The target is a DUF2384 domain-containing protein from an Acidobacteriota bacterium, possibly a single domain of it. The binding site combines a helical patch around target L100, F101 and W111 with the chain's end, from L144 to T150. The starting design is a 73-residue helical minibinder.

Target sequence: MAIVSEKEKSTAQRKYTIKTLLGVETTNNLKLAKAVEAGFSFDALERLGKSTGLSLERLRVAMRITPRTLTRRRKQRKLSPEESDRLVSVSRLLAQTFELFEGNKESGMRWVTSPNRALNGQSPLEVAATETGAREVENLIGRLEHGVFT

Starting binder: SEEEKERRFEEVQEEFRRIYQAIVRRVEELRRRLAEAGGEEAERIRRELEELDREYEALYKGWRRYIRWYLLN

Structure prediction before any mutation:
Amino acid sequence: MAIVSEKEKSTAQRKYTIKTLLGVETTNNLKLAKAVEAGFSFDALERLGKSTGLSLERLRVAMRITPRTLTRRRKQRKLSPEESDRLVSVSRLLAQTFELFEGNKESGMRWVTSPNRALNGQSPLEVAATETGAREVENLIGRLEHGVFT
Amino acid sequence: SEEEKERRFEEVQEEFRRIYQAIVRRVEELRRRLAEAGGEEAERIRRELEELDREYEALYKGWRRYIRWYLLN
């Protein structure tokens, strides 16, 4: 039955992933964790900005990096492990957003930057830098996507 | 109001869920009959399963469109 096969395909054929947004070659969580521990290249942050249309200033705020630190990391061409972990969290949110909006970046960006009542008036982007906040946004999307088809 | 919006969302969700469950029940019934059918009856059942596939796809796309509207409004 195609109903069953379409459900099985949708996750495996996602177009927007951490890999595609950051331009990294990791395909599993263990390799991603090692890359975070080593610290991503600053190029990964710049690529995320290009992939999403977000300025480095907005990404800095979302990742909770001070302007002084951003200036230093730009010269060093390397993020800390902690900053890299936050980059992954933000990237996961943006990938989930673009999948939800089927690549409509304008609508996706509008939602991800807008206050949301389910997030106590914060935007998805504002809460995404922490594991807890990113999980709450993922749960929100999951409830919406799966609430009918269970 | 936000309370009205949430109530409306739950109503729409339940309506979509009812339609989905009806599709699933009909698919299950038809698959049972197909296992014992042959010839023209089997072909008729396969055509109805294809129609139900299209109904499911329309329901899925409609629900995702509603979610996107809900999130932006």

All structures and binding outcomes here come from computation rather than experiment. Each candidate mutates the incumbent, the best design so far, and is compared with it. Mutations always refer to the binder, and residues numbered above 73 always belong to the target.

## Candidate 1

E57L+I67L leaves predicted affinity about the same. Binder E57 sits near the like-charged target E6, and leucine removes that pairing without making a steady contact. L67 packs against L144 and E145 just as isoleucine does, suggesting that either shape fits. The starting design remains the incumbent.

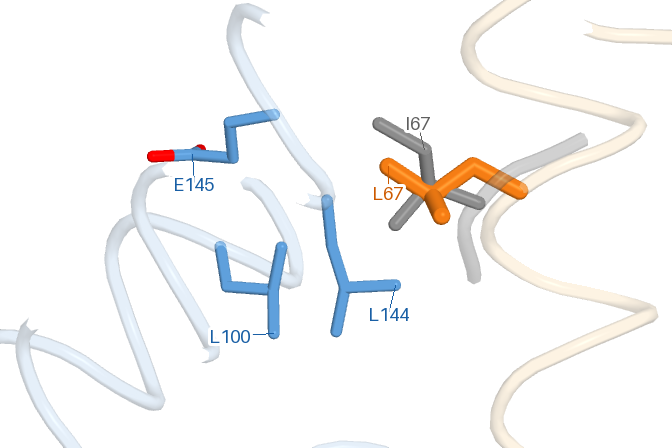
I67L beside target L100, L144 and E145, with the old side chain gray, the new one orange and target residues blue. Each close-up shows one of several predicted models, with close polar atoms joined by dashes; the discussion ignores those that don't recur across predictions.

## Candidate 2

E2D+L72E ranks level with the incumbent and is not kept. Binder position 2 still touches R117. Position 72 trades packing against F101, R110 and W111 for a hydrogen bond to S107, which may offset the lost nonpolar contact.

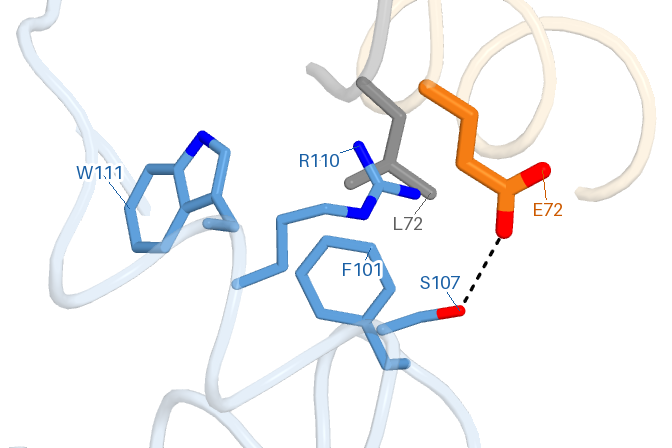
L72E with target F101, S107, R110 and W111.

## Candidate 3

R68Y+L71Y+L72A is a far poorer predicted binder, with no reliable placement on the target. In the incumbent, these residues together cover F101 and W111, and binder R68 forms a salt bridge with E102. Two bulky rings and a short alanine may fit this patch badly, though their effects cannot be separated.

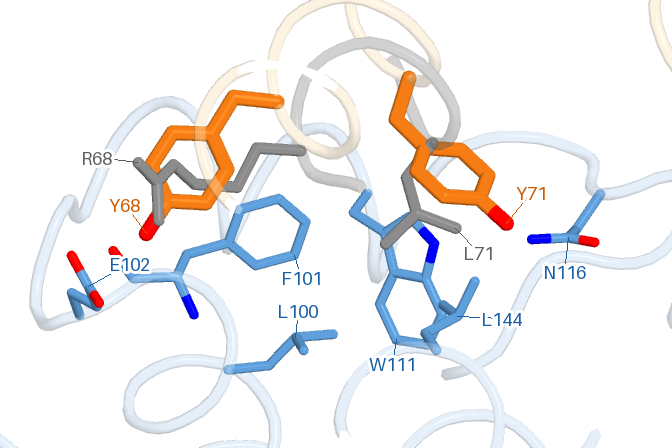
L71Y and R68Y near target L100, F101, E102 and W111.

## Candidate 4

With R68K, predicted affinity is essentially unchanged, and the incumbent stays. Lysine preserves the packing on F101 and the salt bridge to E102 but loses the hydrogen bond to the L100 backbone. Arginine itself therefore seems dispensable here.

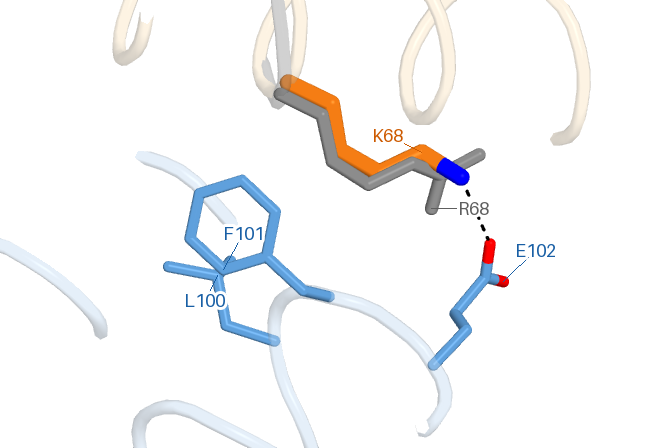
R68K with target L100, F101 and E102.

## Candidate 5

E2A+Y60L+I67T ranks far lower, and its binding position is uncertain. The original residues touch R117, F149 and the L144/E145 pair, respectively. All three replacements are smaller, and threonine puts a hydroxyl where a nonpolar side chain meets L144, so weakened packing is a plausible cause.

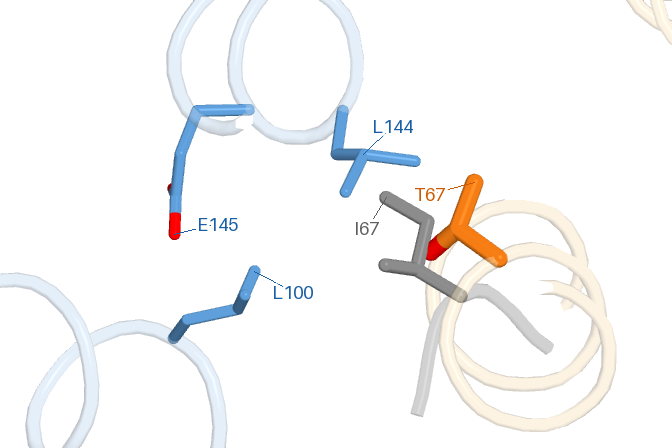
I67T beside target L100, L144 and E145.

## Candidate 6

Predicted affinity decreases sharply with F16K+R17G+R31M, and no dependable complex emerges. In the incumbent, F16 rests on V148, R17 hydrogen-bonds to the G147 backbone, and R31 touches target M1. A charge facing V148 or a helix-loosening glycine could each be responsible.

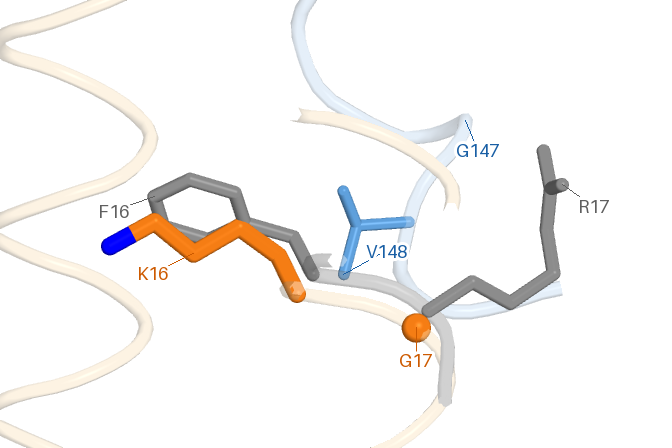
R17G and F16K near target G147 and V148.

## Candidate 7

Q13S+R17F+I67A is a much poorer predicted binder and cannot be placed with confidence. Binder Q13 only grazes G147 and V148, so the other mutations seem likelier causes. Phenylalanine cannot donate arginine's hydrogen bond to G147, and alanine has little reach toward L144.

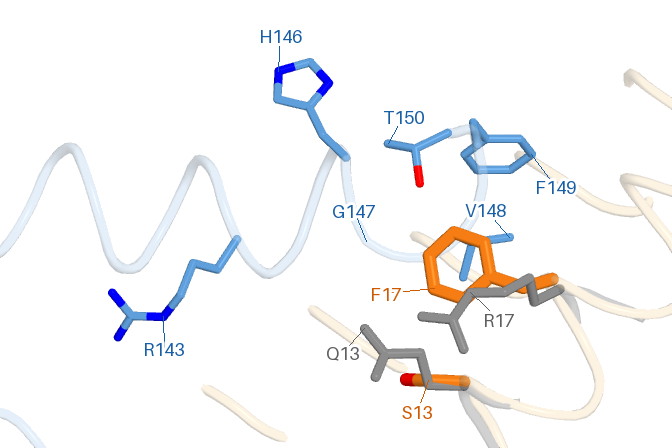
R17F and Q13S laid onto the earlier design's pose, near target H146, G147, V148 and F149.

## Candidate 8

With R68Q, predicted affinity increases, making this the new incumbent. Glutamine keeps the hydrogen bond to the L100 backbone and the packing on F101, while a hydrogen bond replaces the salt bridge to E102. Elsewhere, binder E57 pairs with target K9, and binder L72 reaches S107.

This lone mutation earns the credit. Since arginine and lysine rank alike, the shorter, neutral amide may simply fit better while still satisfying the nearby polar groups.

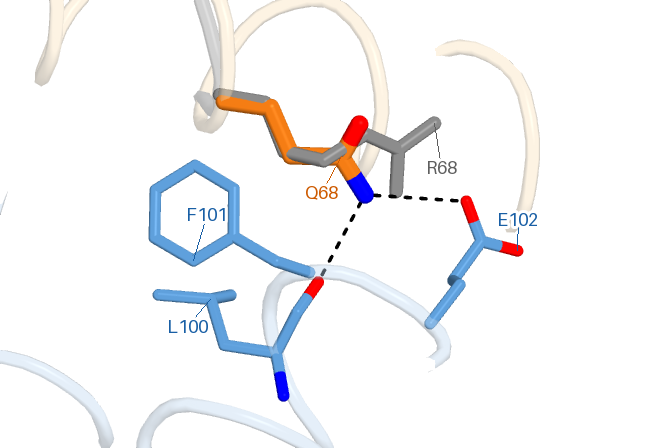
R68Q with target L100, F101 and E102.

## Candidate 9

R64K makes no appreciable difference to predicted affinity and is not retained. In the current incumbent, R64 only packs on L100. Lysine adds packing on E102 and a salt bridge to E145, a reminder that extra contacts need not improve a prediction.

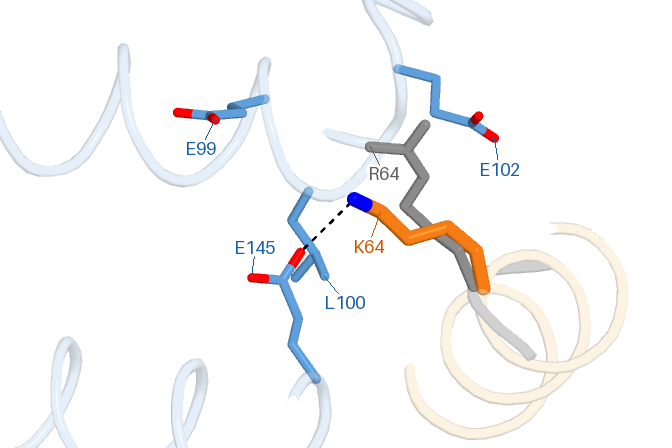
R64K among target E99, L100, E102 and E145.

## Candidate 10

Y60R+I67L+L72V is a better predicted binder and becomes the incumbent. R60 still lies against F149, presumably using the hydrocarbon part of its side chain. L67 keeps L144 and E145 but leaves L100, and V72 retains all of leucine's partners.

Along the binder's first helix, Y20 gains a hydrogen bond to the F149 backbone, and Q13 takes over from F16 and Y20 in packing on V148. The binder's E57 loses its salt bridge. The rearrangement may help, but no single mutation can be credited.

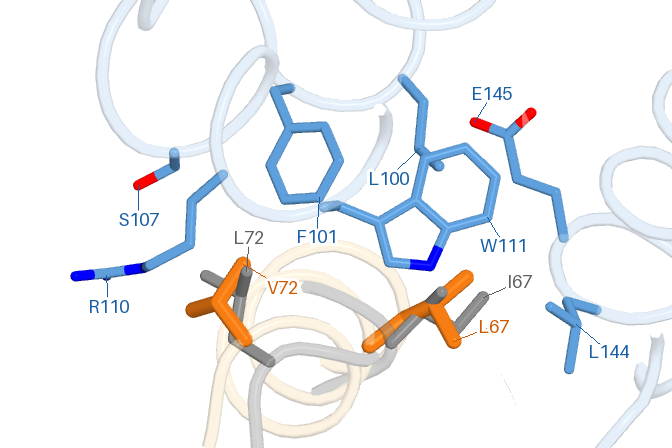
L72V and I67L with target F101, S107, R110, W111, L144 and E145.

## Candidate 11

For F16V+L67G, predicted affinity is far lower, and the bound arrangement is unresolved. Binder F16 now only brushes V148, whereas L67 packs on L144 and E145. Glycine removes that packing and tends to destabilize helices, making it the likelier cause, although F16 may also support the binder's fold.

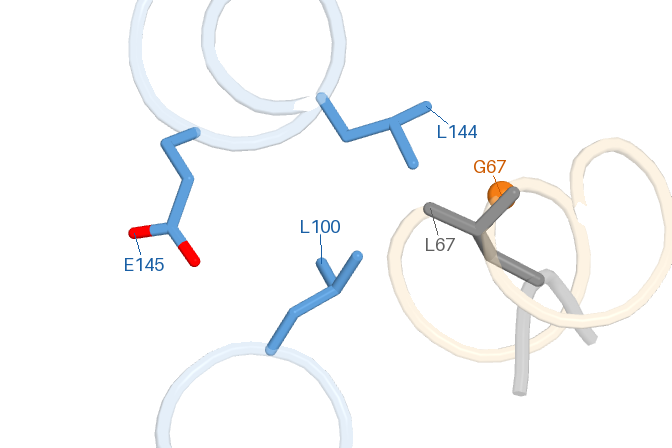
L67G beside target L100, L144 and E145.

## Candidate 12

R60P ranks much lower, without a trustworthy bound structure. Arginine here packs on F149. Proline lacks both its reach and the backbone NH needed for helical hydrogen bonding, so it probably distorts the helix carrying most of the interface.

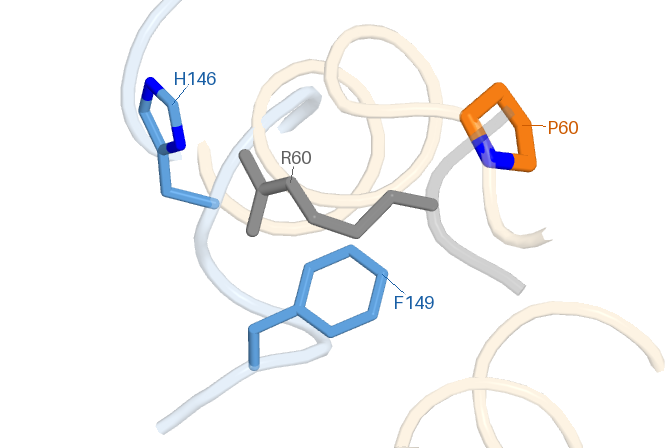
R60P laid onto the earlier design's pose, near target H146 and F149.

## Candidate 13

Predicted affinity decreases steeply with F9G+E50L+E57K. Binder F9 packs on L144, and glycine loses that contact. Binder positions 50 and 57 make no steady target contact before or after. Elsewhere, R60 gains a hydrogen bond to H146, and V72 leaves W111. Losing the phenylalanine is the most direct explanation, though it is not tested alone.

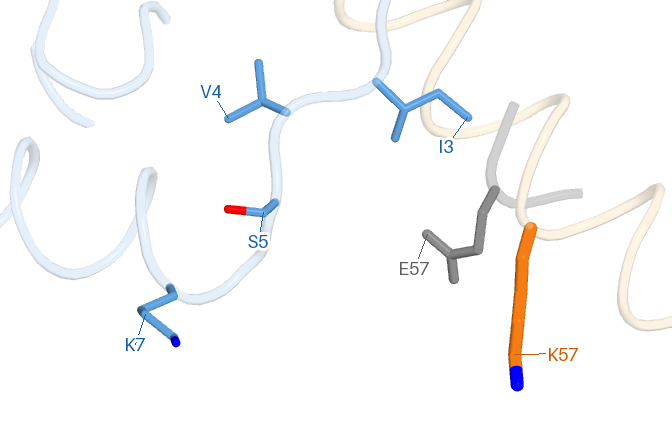
E57K near target I3, V4, S5 and K7.

## Candidate 14

E57L+R64K ranks higher and is carried forward as the incumbent. Binder L57 just skims target E6, where glutamate had no steady partner. K64 keeps this incumbent's contacts with the E99 backbone, E102 and E145, and adds packing on L100. Binder R60 gains a hydrogen bond to H146, while V72 loses W111.

Both mutations appeared earlier in candidates with unchanged predicted affinity, so the benefit may depend on their pairing or on the mutations accepted since.

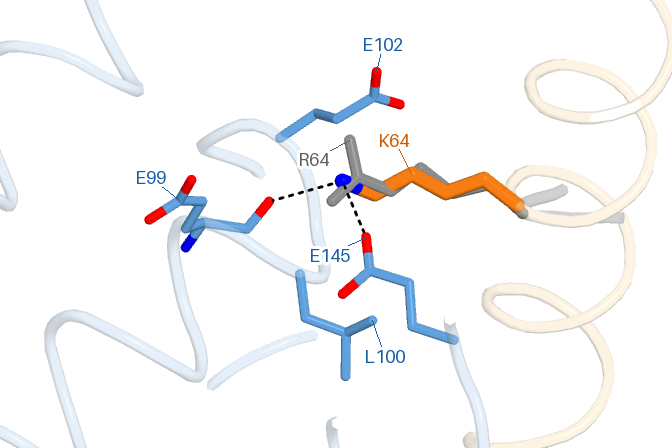
R64K with target E99, L100, E102 and E145.

## Candidate 15

A22E ranks about the same, so the incumbent stands. Neither side chain at this binder position makes steady contact with the target, which probably explains why the added charge matters little. Binder V72 loses its packing on R110 at no evident cost.

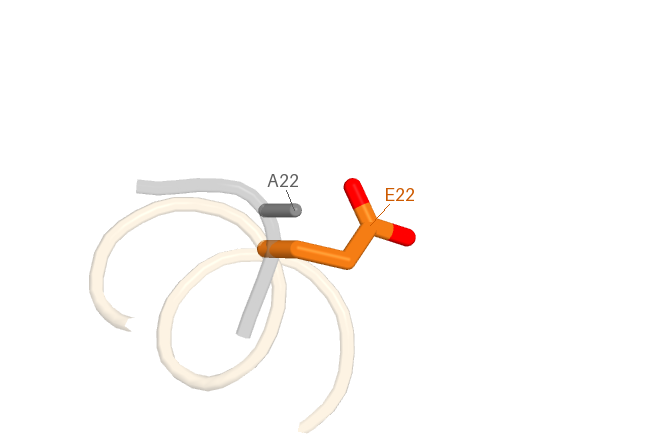
A22E, with no target residue close enough to be drawn.

## Candidate 16

Y20L+V72L is a far poorer predicted binder. L20 packs on V148 and F149 but loses tyrosine's hydrogen bond to the F149 backbone. L72 adds packing on W111 and a backbone hydrogen bond to R110. Despite other new contacts, binder R60, W63 and K64 lose hydrogen bonds to H146, L144 and E99, respectively.

Earlier incumbents carry L72, so suspicion falls on Y20L, which may unsettle the grip on the target's tail.

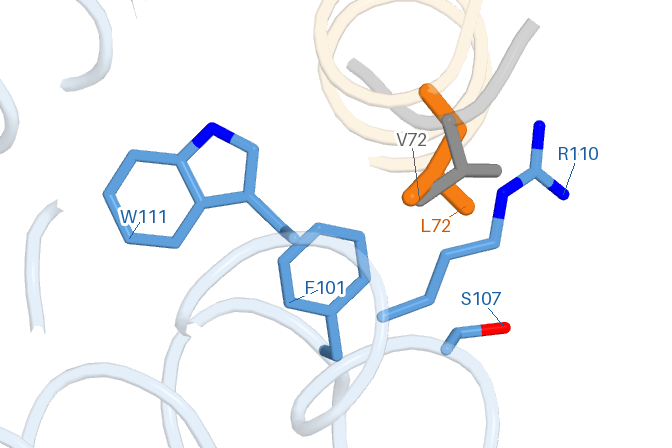
V72L with target F101, S107, R110 and W111.

## Candidate 17

With E6D+Q13W+L67G, predicted affinity is much lower. Shortening binder E6 breaks its salt bridge to R117, and G67 scarcely reaches L144. W13 adds G147 to its contact with V148, but V72 loses S107 and R110. New contacts at the target's tail apparently cannot make up for these losses.

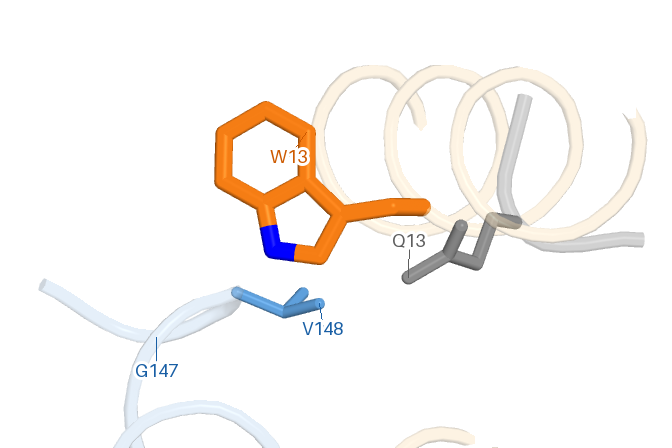
Q13W beside target G147 and V148.

## What the predictions favor

The best design overall is candidate 14, which carries E57L+Y60R+R64K+I67L+R68Q+L72V. It is a far better predicted binder than the start, with a confidently modelled interface.

Final binder: SEEEKERRFEEVQEEFRRIYQAIVRRVEELRRRLAEAGGEEAERIRRELEELDREYLALRKGWKRYLQWYLVN

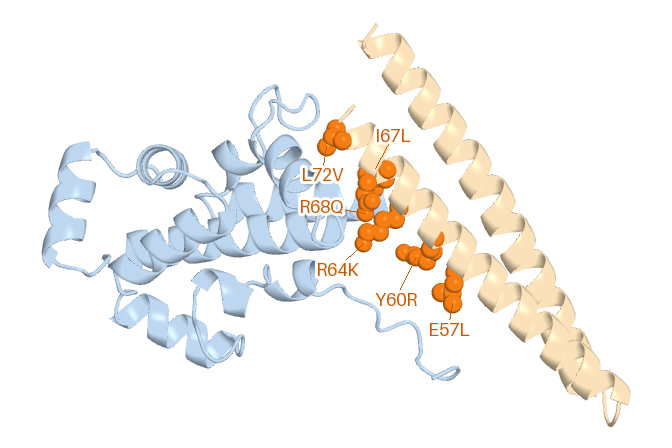
The whole final complex, with the target pale blue, the binder pale orange and side chains that differ from the start as orange spheres.

The predictions favor substantial nonpolar side chains against target L144, supplied by binder F9 and L67. Binder Y20, Y56, L59, R60 and W63 surround F149, with Y20 and W63 also hydrogen-bonding to the target backbone. Binder L71 and V72 cover the patch around F101, although position 72 tolerates some variety.

At the polar patch, the favored residues are glutamine at binder position 68, bonding to E102 and the L100 backbone, and a positive side chain at 64, facing E145. The best-supported single gain is R68Q.

The predictions argue against proline at binder position 60. With less certainty, because these changes come in combinations, they also disfavor shrinking 9 or 67, replacing R17 or Y20, and placing tyrosines at 68 and 71.